Researcher: The target is a bacterial UPF0033 domain-containing protein: MASDSEVDVGEMGCGELIITLMRAMKPLKTGQVLKVRALDPGAFADIPAWCKMRGYELLAVPGKGNNDRYYIKKR

The starting binder is a nanobody, numbered sequentially along its chain: QVQLVESGGGSVQAGGSLRLSCAASGSLSNFLALAWFRQAPGKGREGVAVIRKSTYYADAVKGRFTISQDNAKNTLYLQMNSLKPEDTAMYYCAASHIYHKNNPFLGLEAYDYWGQGTQVTVSS

Computed backbone of the complex, before any changes:
């Protein structure tokens, strides 16, 4: 899946994760896609919740196995 | 939390060379961008070189400066050759977890970690 920007938050969780995602998303225009690498297990709950709160479209989440990527479209 | 400390600055005559180092207190491998910025007296902070998937340089330093990193030592380098008086500035290293395709240097706000700076002075 193509992306316009990427962010690697590694094992960041909670507030640091969300603040970093906010910084990465801020310069994107409507329709652009952010690729996120997030290793913290809490991200699987936190990122979808953040997308819902901000009105971003969550295009993909990590699947089974070692896939650790999320794709978020700015609307 | 990562701390960045620059070293290697100093005074040099025009045409000379300096190598700046930026030691990190933690791993650099989690950052998508590592960069050098500089700030001359009375001017804003400007990008000099950034290393991400590829390296990018400001036009004013292309062919004279080389950015590199040694992940085993958690150190970022800037080799500066053919120095000019216009290169006189405080030099800062910076690191970002973010990469934007359309902005080679990222905006200053995208960099989460900054060093305290090291002075480079180039005399005629």
């Amino acid at each position: 899946m193509a992306s316009d920007s990427e962010v690697d938050v590694g094992e960041m969780g909670c507030g640091e994760l969300i603040i970093t995602l906010m910084r990465a998303m801020k310069p994107l225009k409507t329709g652009q896609v952010l690729k996120v690498r997030a290793l913290d297990p809490g991200a699987f709950a936190d990122i979808p919740a953040w997308c819902k709160m901000r009105g971003y479209e969550l295009l993909a989440v990590p699947g089974k196995g070692n896939n650790d990527r999320y794709y978020i479209k700015k609307r | 939390q990562v701390q960045l400390v620059e070293s290697g600055g100093g005074s040099v005559q025009a045409g000379g060379s300096l190598r700046l180092s930026c030691a990190a207190s933690g791993s650099l491998s989690n950052f998508l961008a590592l960069a050098w910025f500089r700030q001359a007296p009375g001017k804003g902070r400007e990008g000099v070189a950034v290393i991400r998937k590829s390296t990018y340089y400001a036009d004013a330093v292309k062919g004279r400066f080389t950015i590199s990193q040694d992940n085993a030592k958690n150190t970022l380098y800037l080799q500066m050759n053919s120095l000019k008086p216009e290169d006189t500035a405080m030099y800062y290293c910076a690191a970002s977890h973010i990469y934007h395709k359309n902005n080679p240097f990222l905006g200053l706000e995208a960099y989460d970690y900054w060093g305290q700076g090291t002075q480079v002075t180039v005399s005629s």

Where do they meet?

Modeller: Every structure and outcome here is computed, not measured. The binder's CDR3 loop runs along target residues Asp4 to Asp8, mostly a strand, making backbone hydrogen bonds. Binder Leu32, in CDR1, rests on that strand, while binder Ile98 touches both target Val7 and a helix bearing Arg23 and Ala24. Binder Asp112 and Glu109 form salt bridges with target Arg23 and Lys26, respectively.

Researcher: If you tried aspartate 112 to phenylalanine in the binder, what would you anticipate for binding?

Modeller: Essentially no predicted change. The salt bridge to target Arg23 gives way to a ring lying against Thr20 and Arg23, perhaps an even trade here. The starting sequence remains the working design.

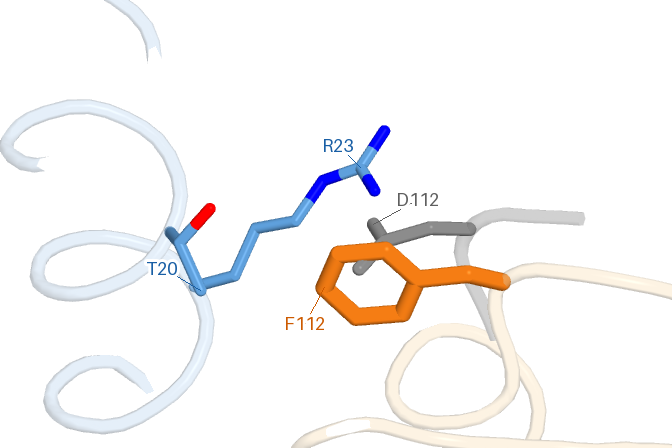
Aspartate 112 to phenylalanine, with the old side chain gray, the new one orange, and target Thr20 and Arg23 blue. Here and below, any dashes link polar atoms that lie close in one sampled model; only those that persist from model to model count as bonds in the text.

Researcher: Would tyrosine 99 to phenylalanine with histidine 100 to asparagine tighten or loosen the grip?

Modeller: Tighten it, by prediction. Phe99 keeps the backbone bond to target Glu6 and adds one to Ser5, though it stops packing against Glu6. The smaller Asn100 still touches target Ser5, but gives up histidine's hydrogen bond there and its contacts with Ala24 and Pro27. CDR3 may sit better along the strand, though neither mutation can take sole credit. Both enter the working design.

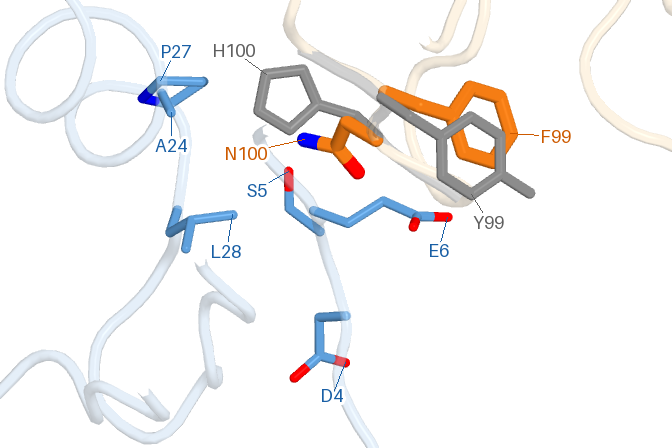
Tyrosine 99 to phenylalanine and histidine 100 to asparagine, with target Ser5, Glu6, Ala24 and Pro27.

Researcher: Say whether asparagine 30 to histidine with histidine 97 to tyrosine raises binding.

Modeller: It doesn't; predicted binding falls. In CDR1, His30 only grazes target Asp8, where asparagine rested. Tyr97 keeps the backbone pairing with Asp8 and the contact with target Met12, but loses a further hydrogen bond to Asp8's backbone. A new bond from binder Asn102 to target Asp4 apparently cannot compensate.

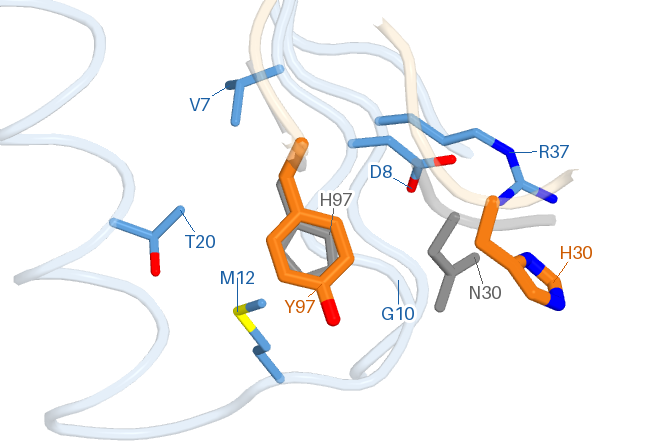
Asparagine 30 to histidine and histidine 97 to tyrosine, with target Asp8, Met12 and Arg37.

Researcher: How would binding shift with asparagine 100 to proline and aspartate 112 to lysine?

Modeller: It is predicted to weaken sharply, and the mutant cannot be placed reliably on the target. Proline could distort the loop beside target Ser5, and lysine puts a positive charge where aspartate paired with target Arg23. Either might be responsible.

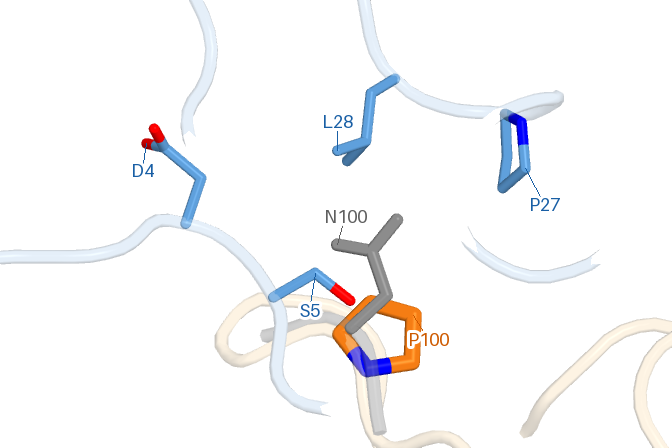
Asparagine 100 to proline, with target Asp4, Ser5, Pro27 and Leu28.

Researcher: Is asparagine 100 to serine with lysine 101 to arginine a gain or a loss?

Modeller: A large predicted loss, with no dependable bound arrangement. In the working design, Asn100 touches target Ser5, while Lys101 lies against target Asp4 and bonds to the backbones of Ser3 and Asp4. Keeping the positive charge is evidently not enough in this pair.

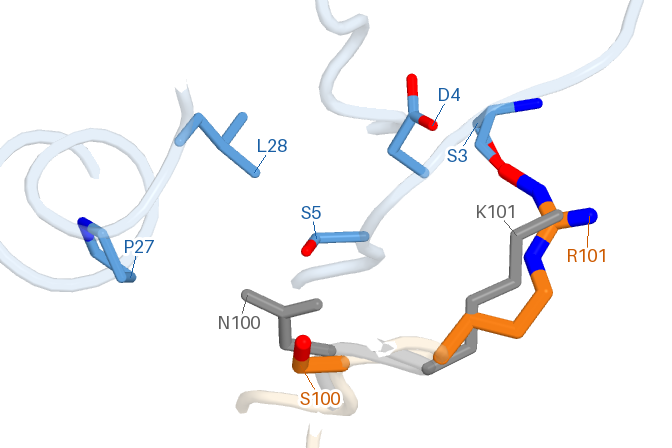
Asparagine 100 to serine and lysine 101 to arginine, with target Ser3, Asp4 and Ser5.

Researcher: What is the expected effect of asparagine 100 to isoleucine, again with lysine 101 to arginine?

Modeller: It is expected to diminish binding greatly. The binder's placement is again uncertain, so the fate of its contacts with target Ser3 to Ser5 is unknown. The shared arginine is a suspect, but both mutants also remove Asn100.

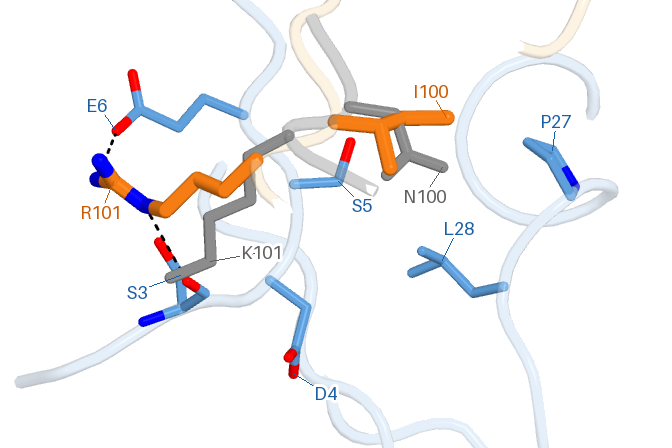
Asparagine 100 to isoleucine and lysine 101 to arginine, with target Ser3 to Glu6.

Researcher: What would you anticipate from phenylalanine 99 to leucine?

Modeller: A steep decline in predicted binding. Leu99 retains the backbone bonds to target Ser5 and Glu6 and now presses against Glu6, while binder Lys101 gains contact with target Ser3. However, binder Arg52, in CDR2, loses its salt bridge to Glu6. The branched side chain may disturb that neighbouring pair where the flat ring accommodates it.

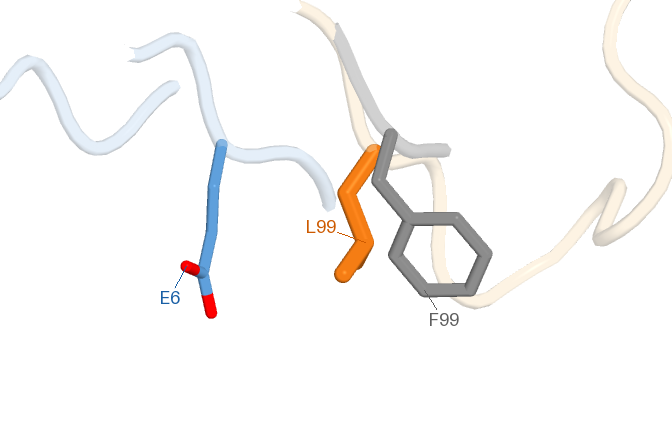
Phenylalanine 99 to leucine, with target Glu6.

Researcher: Would leucine 32 to lysine with phenylalanine 99 to lysine tighten or loosen the grip?

Modeller: Loosen it greatly, by prediction, with no trustworthy complex emerging. Lysines might seem suited to an acidic strand, but Leu32 lies across target Glu6, Val7 and Asp8, and Phe99 pairs with the backbone. Losing both hydrophobic side chains probably costs more than the charges offer.

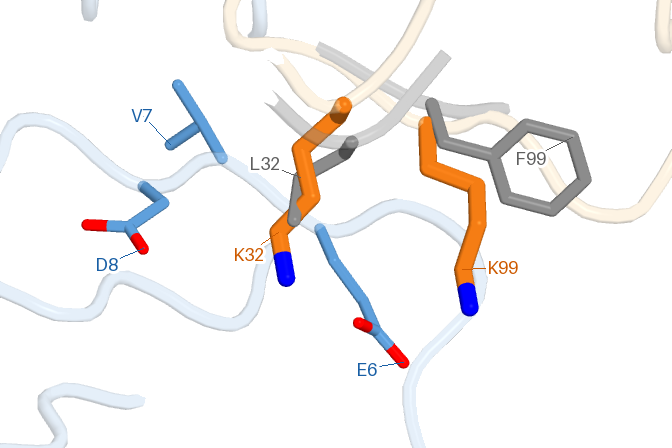
Leucine 32 to lysine and phenylalanine 99 to lysine, with target Glu6, Val7 and Asp8.

Researcher: Say whether histidine 97 to arginine raises binding.

Modeller: It does, as modelled. Arg97 makes the same hydrogen bonds to target Asp8 and likewise rests on Met12, so the contacts don't explain the gain. A long, positive side chain may suit the acidic surroundings. Arg97 joins the working design.

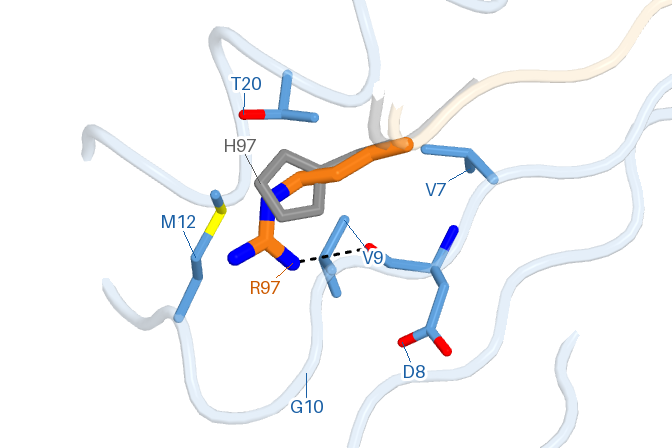
Histidine 97 to arginine, with target Asp8, Gly10 and Met12.

Researcher: How would binding shift with lysine 53 to arginine and aspartate 112 to phenylalanine?

Modeller: It is expected to weaken. Position 53, in CDR2, has no lasting target contact before or after. Phe112 exchanges the salt bridge with target Arg23 for packing against Thr20 and Arg23, which seems the likelier cause.

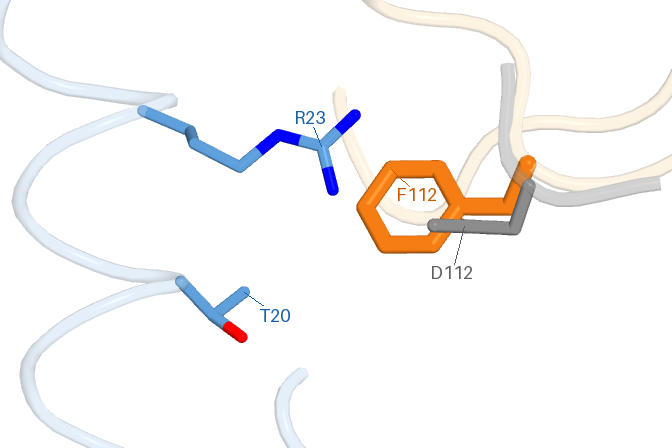
Aspartate 112 to phenylalanine, with target Thr20 and Arg23.

Researcher: Is phenylalanine 99 to tyrosine a gain or a loss?

Modeller: A predicted loss. With the hydroxyl restored, the backbone bonds persist and the residue leans on target Glu6. As with leucine, binder Arg52 loses its bridge to Glu6, although binder Lys53 now forms one. Binder Asn30 also leaves target Asp8. Even a hydroxyl seems enough to rearrange the neighbours.

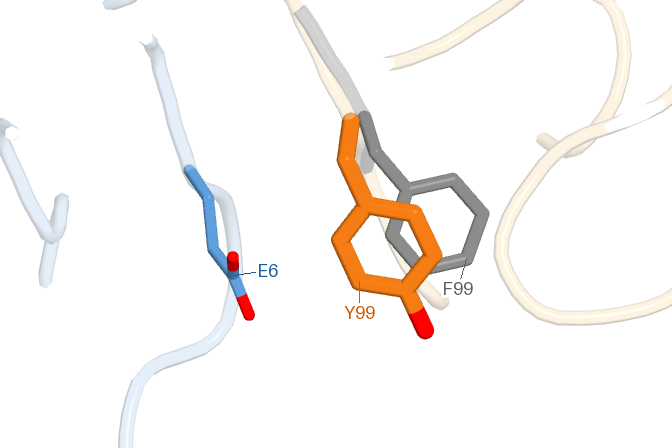
Phenylalanine 99 to tyrosine, with target Glu6.

Researcher: What is the expected effect of phenylalanine 31 to leucine with lysine 53 to arginine?

Modeller: No appreciable effect is expected. Neither residue at CDR1 position 31 consistently touches the target. Arg53 gains a salt bridge to target Glu6 but approaches target Lys35, so attraction and repulsion may cancel. Binder Asn30 adds a hydrogen bond to target Asp8 without evident benefit. Neither mutation is kept.

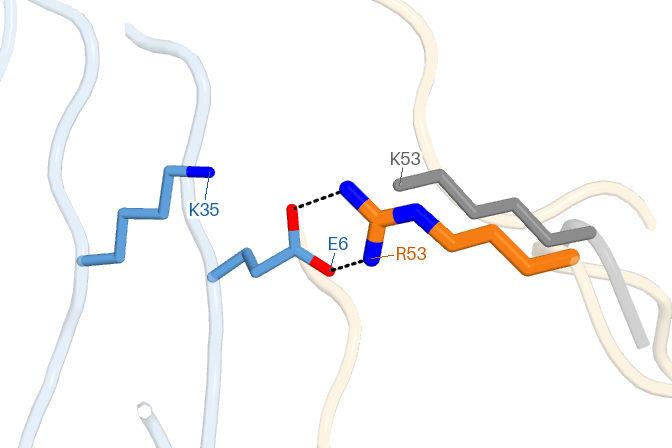
Lysine 53 to arginine, with target Glu6 and Lys35.

Researcher: If you tried asparagine 100 to aspartate with glutamate 109 to leucine, what would you anticipate?

Modeller: A large decline in computed binding, which the contacts don't explain. Position 100 still touches target Ser5, and position 109 only brushes target Arg23 in both working design and mutant. A new negative charge near target Asp4 could be unfavourable, but the leucine may matter too.

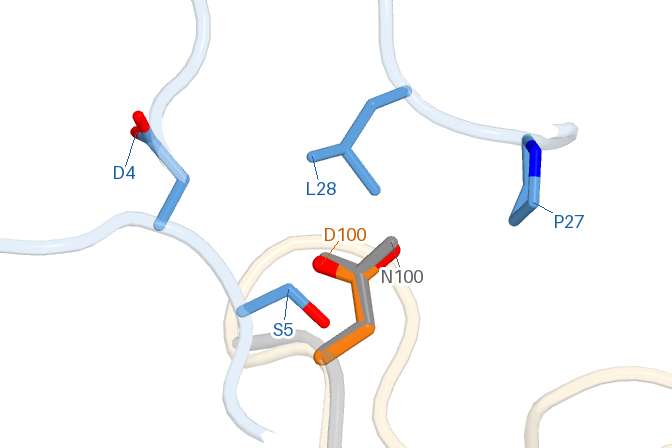
Asparagine 100 to aspartate, with target Asp4, Ser5, Pro27 and Leu28.

Researcher: Would arginine 52 to glutamine tighten or loosen the grip?

Modeller: Loosen it, the prediction says. Neutral glutamine loses the salt bridge to target Glu6 and finds no stable partner there, and binder Lys101 loses its bond to target Ser3. Binder Lys53 takes over the bridge, while Arg97 and Phe99 settle against target Asp8 and Ser5, respectively. These apparently fall short, suggesting that it matters which position supplies the charge.

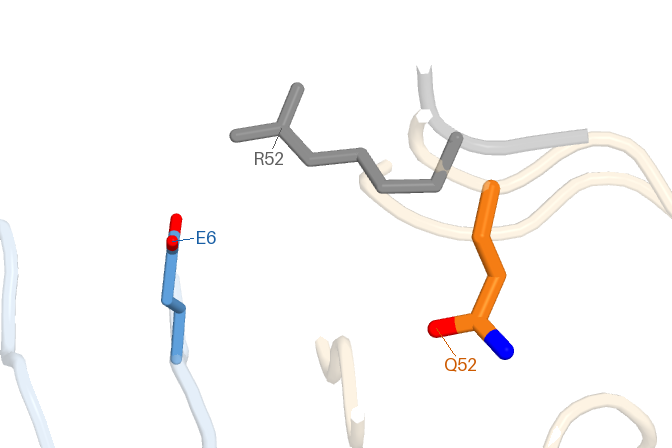
Arginine 52 to glutamine, with target Glu6.

Researcher: Say whether asparagine 30 to glutamine with phenylalanine 99 to isoleucine raises binding.

Modeller: It doesn't; modelled binding drops steeply. Asn30 rests on target Asp8 and hydrogen bonds to Arg37, whereas the longer glutamine merely skims Asp8. Ile99 keeps its backbone bonds and contacts target Glu6, while binder Arg52 loses its bridge and binder Asn100 leaves target Ser5. This resembles the leucine mutant at 99, though both mutations may contribute.

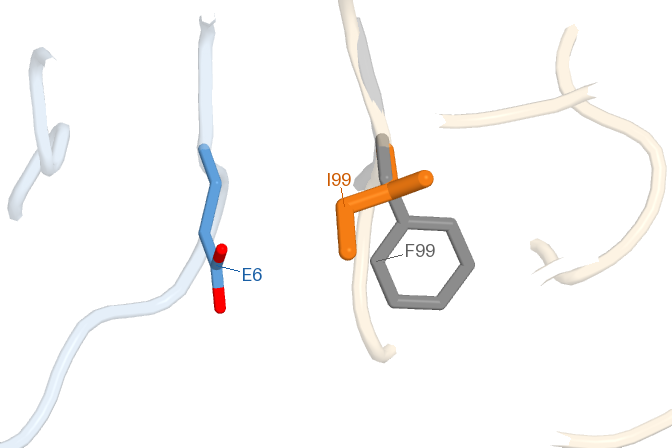
Phenylalanine 99 to isoleucine, with target Glu6.

Researcher: How would binding shift with leucine 32 to valine and arginine 97 to histidine?

Modeller: It is predicted to weaken greatly. The shorter valine reaches target Asp8 but no longer Glu6 or Val7, and binder Asn30 loses contact with Asp8. His97 keeps arginine's contacts yet reverses an earlier gain. Thinner coverage of the strand probably adds to that cost.

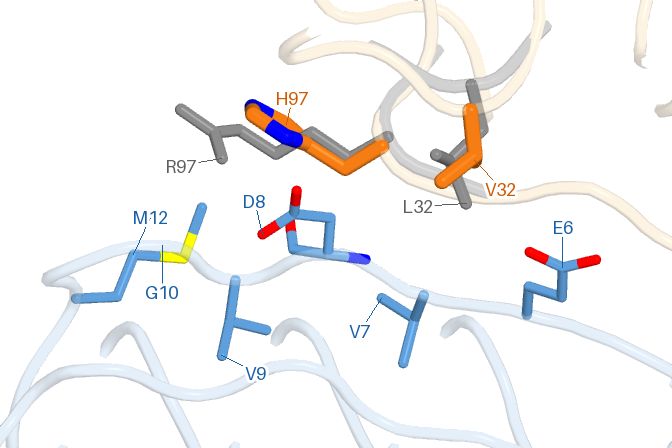
Leucine 32 to valine and arginine 97 to histidine, with target Glu6, Val7, Asp8 and Met12.

Researcher: Is aspartate 112 to phenylalanine, alone on the present working design, a gain or a loss?

Modeller: A large predicted loss. The ring again meets target Thr20 and Arg23 in place of the salt bridge, and this time binder Asn30 also slips off target Asp8. The same mutation is neutral in the starting sequence, so the altered CDR3 may depend more on this anchor.

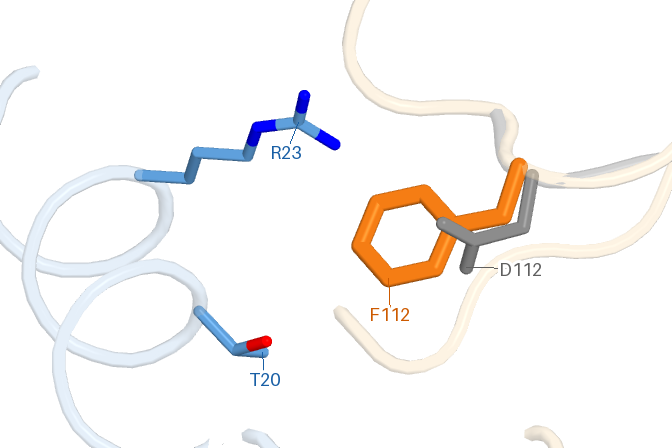
Aspartate 112 to phenylalanine, with target Thr20 and Arg23.

Researcher: What is the expected effect of lysine 53 to arginine by itself?

Modeller: Binding is expected to stay about level. Lysine has no persistent target contact, while arginine bridges to target Glu6 at the price of nearing positive Lys35. The two plausibly offset each other, and the mutation is not kept.

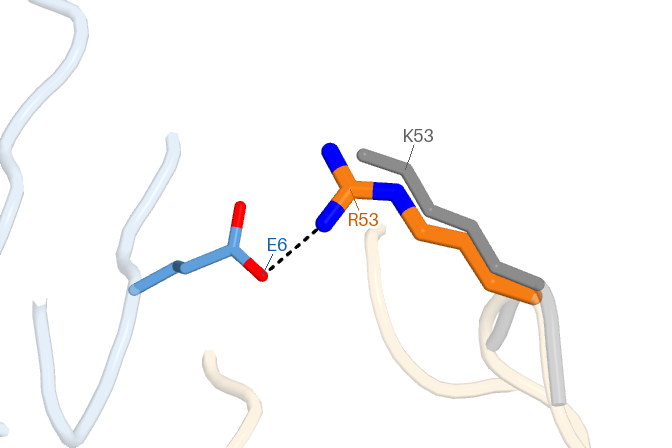
Lysine 53 to arginine, with target Glu6.

Researcher: Which design is best overall?

Modeller: The one carrying histidine 97 to arginine, tyrosine 99 to phenylalanine and histidine 100 to asparagine. It is predicted to bind far better than the start, with moderate confidence in the interface.

Its sequence is: QVQLVESGGGSVQAGGSLRLSCAASGSLSNFLALAWFRQAPGKGREGVAVIRKSTYYADAVKGRFTISQDNAKNTLYLQMNSLKPEDTAMYYCAASRIFNKNNPFLGLEAYDYWGQGTQVTVSS

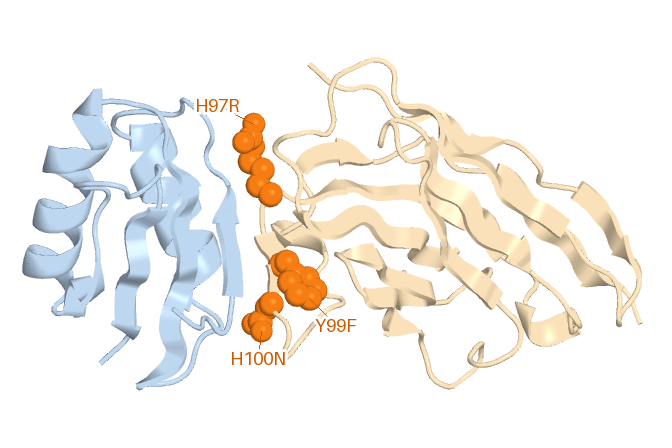
The whole final complex, with the target pale blue, the binder pale orange, and side chains that differ from the start as orange spheres.

Researcher: What does this target want from a binder?

Modeller: The predictions favour a CDR3 whose backbone pairs with target Asp8, Glu6 and Asp4 through positions 97, 99 and 101. They prefer arginine to histidine at 97, and phenylalanine to tyrosine or leucine at 99. Neutral, polar Asn100, positive Lys101, compact Asn30 and hydrophobic Leu32 all look worth keeping, though they change only in paired mutations. Ile98 supplies hydrophobic contact between strand and helix, but is never varied.

Around that core, the predictions favour two salt bridges: binder Arg52 to target Glu6, and binder Asp112 to target Arg23. Arginine at 53 brings no evident gain. They argue against removing either bridge, putting lysines at both 32 and 99, or assuming that a similar side chain is a safe substitute along the strand.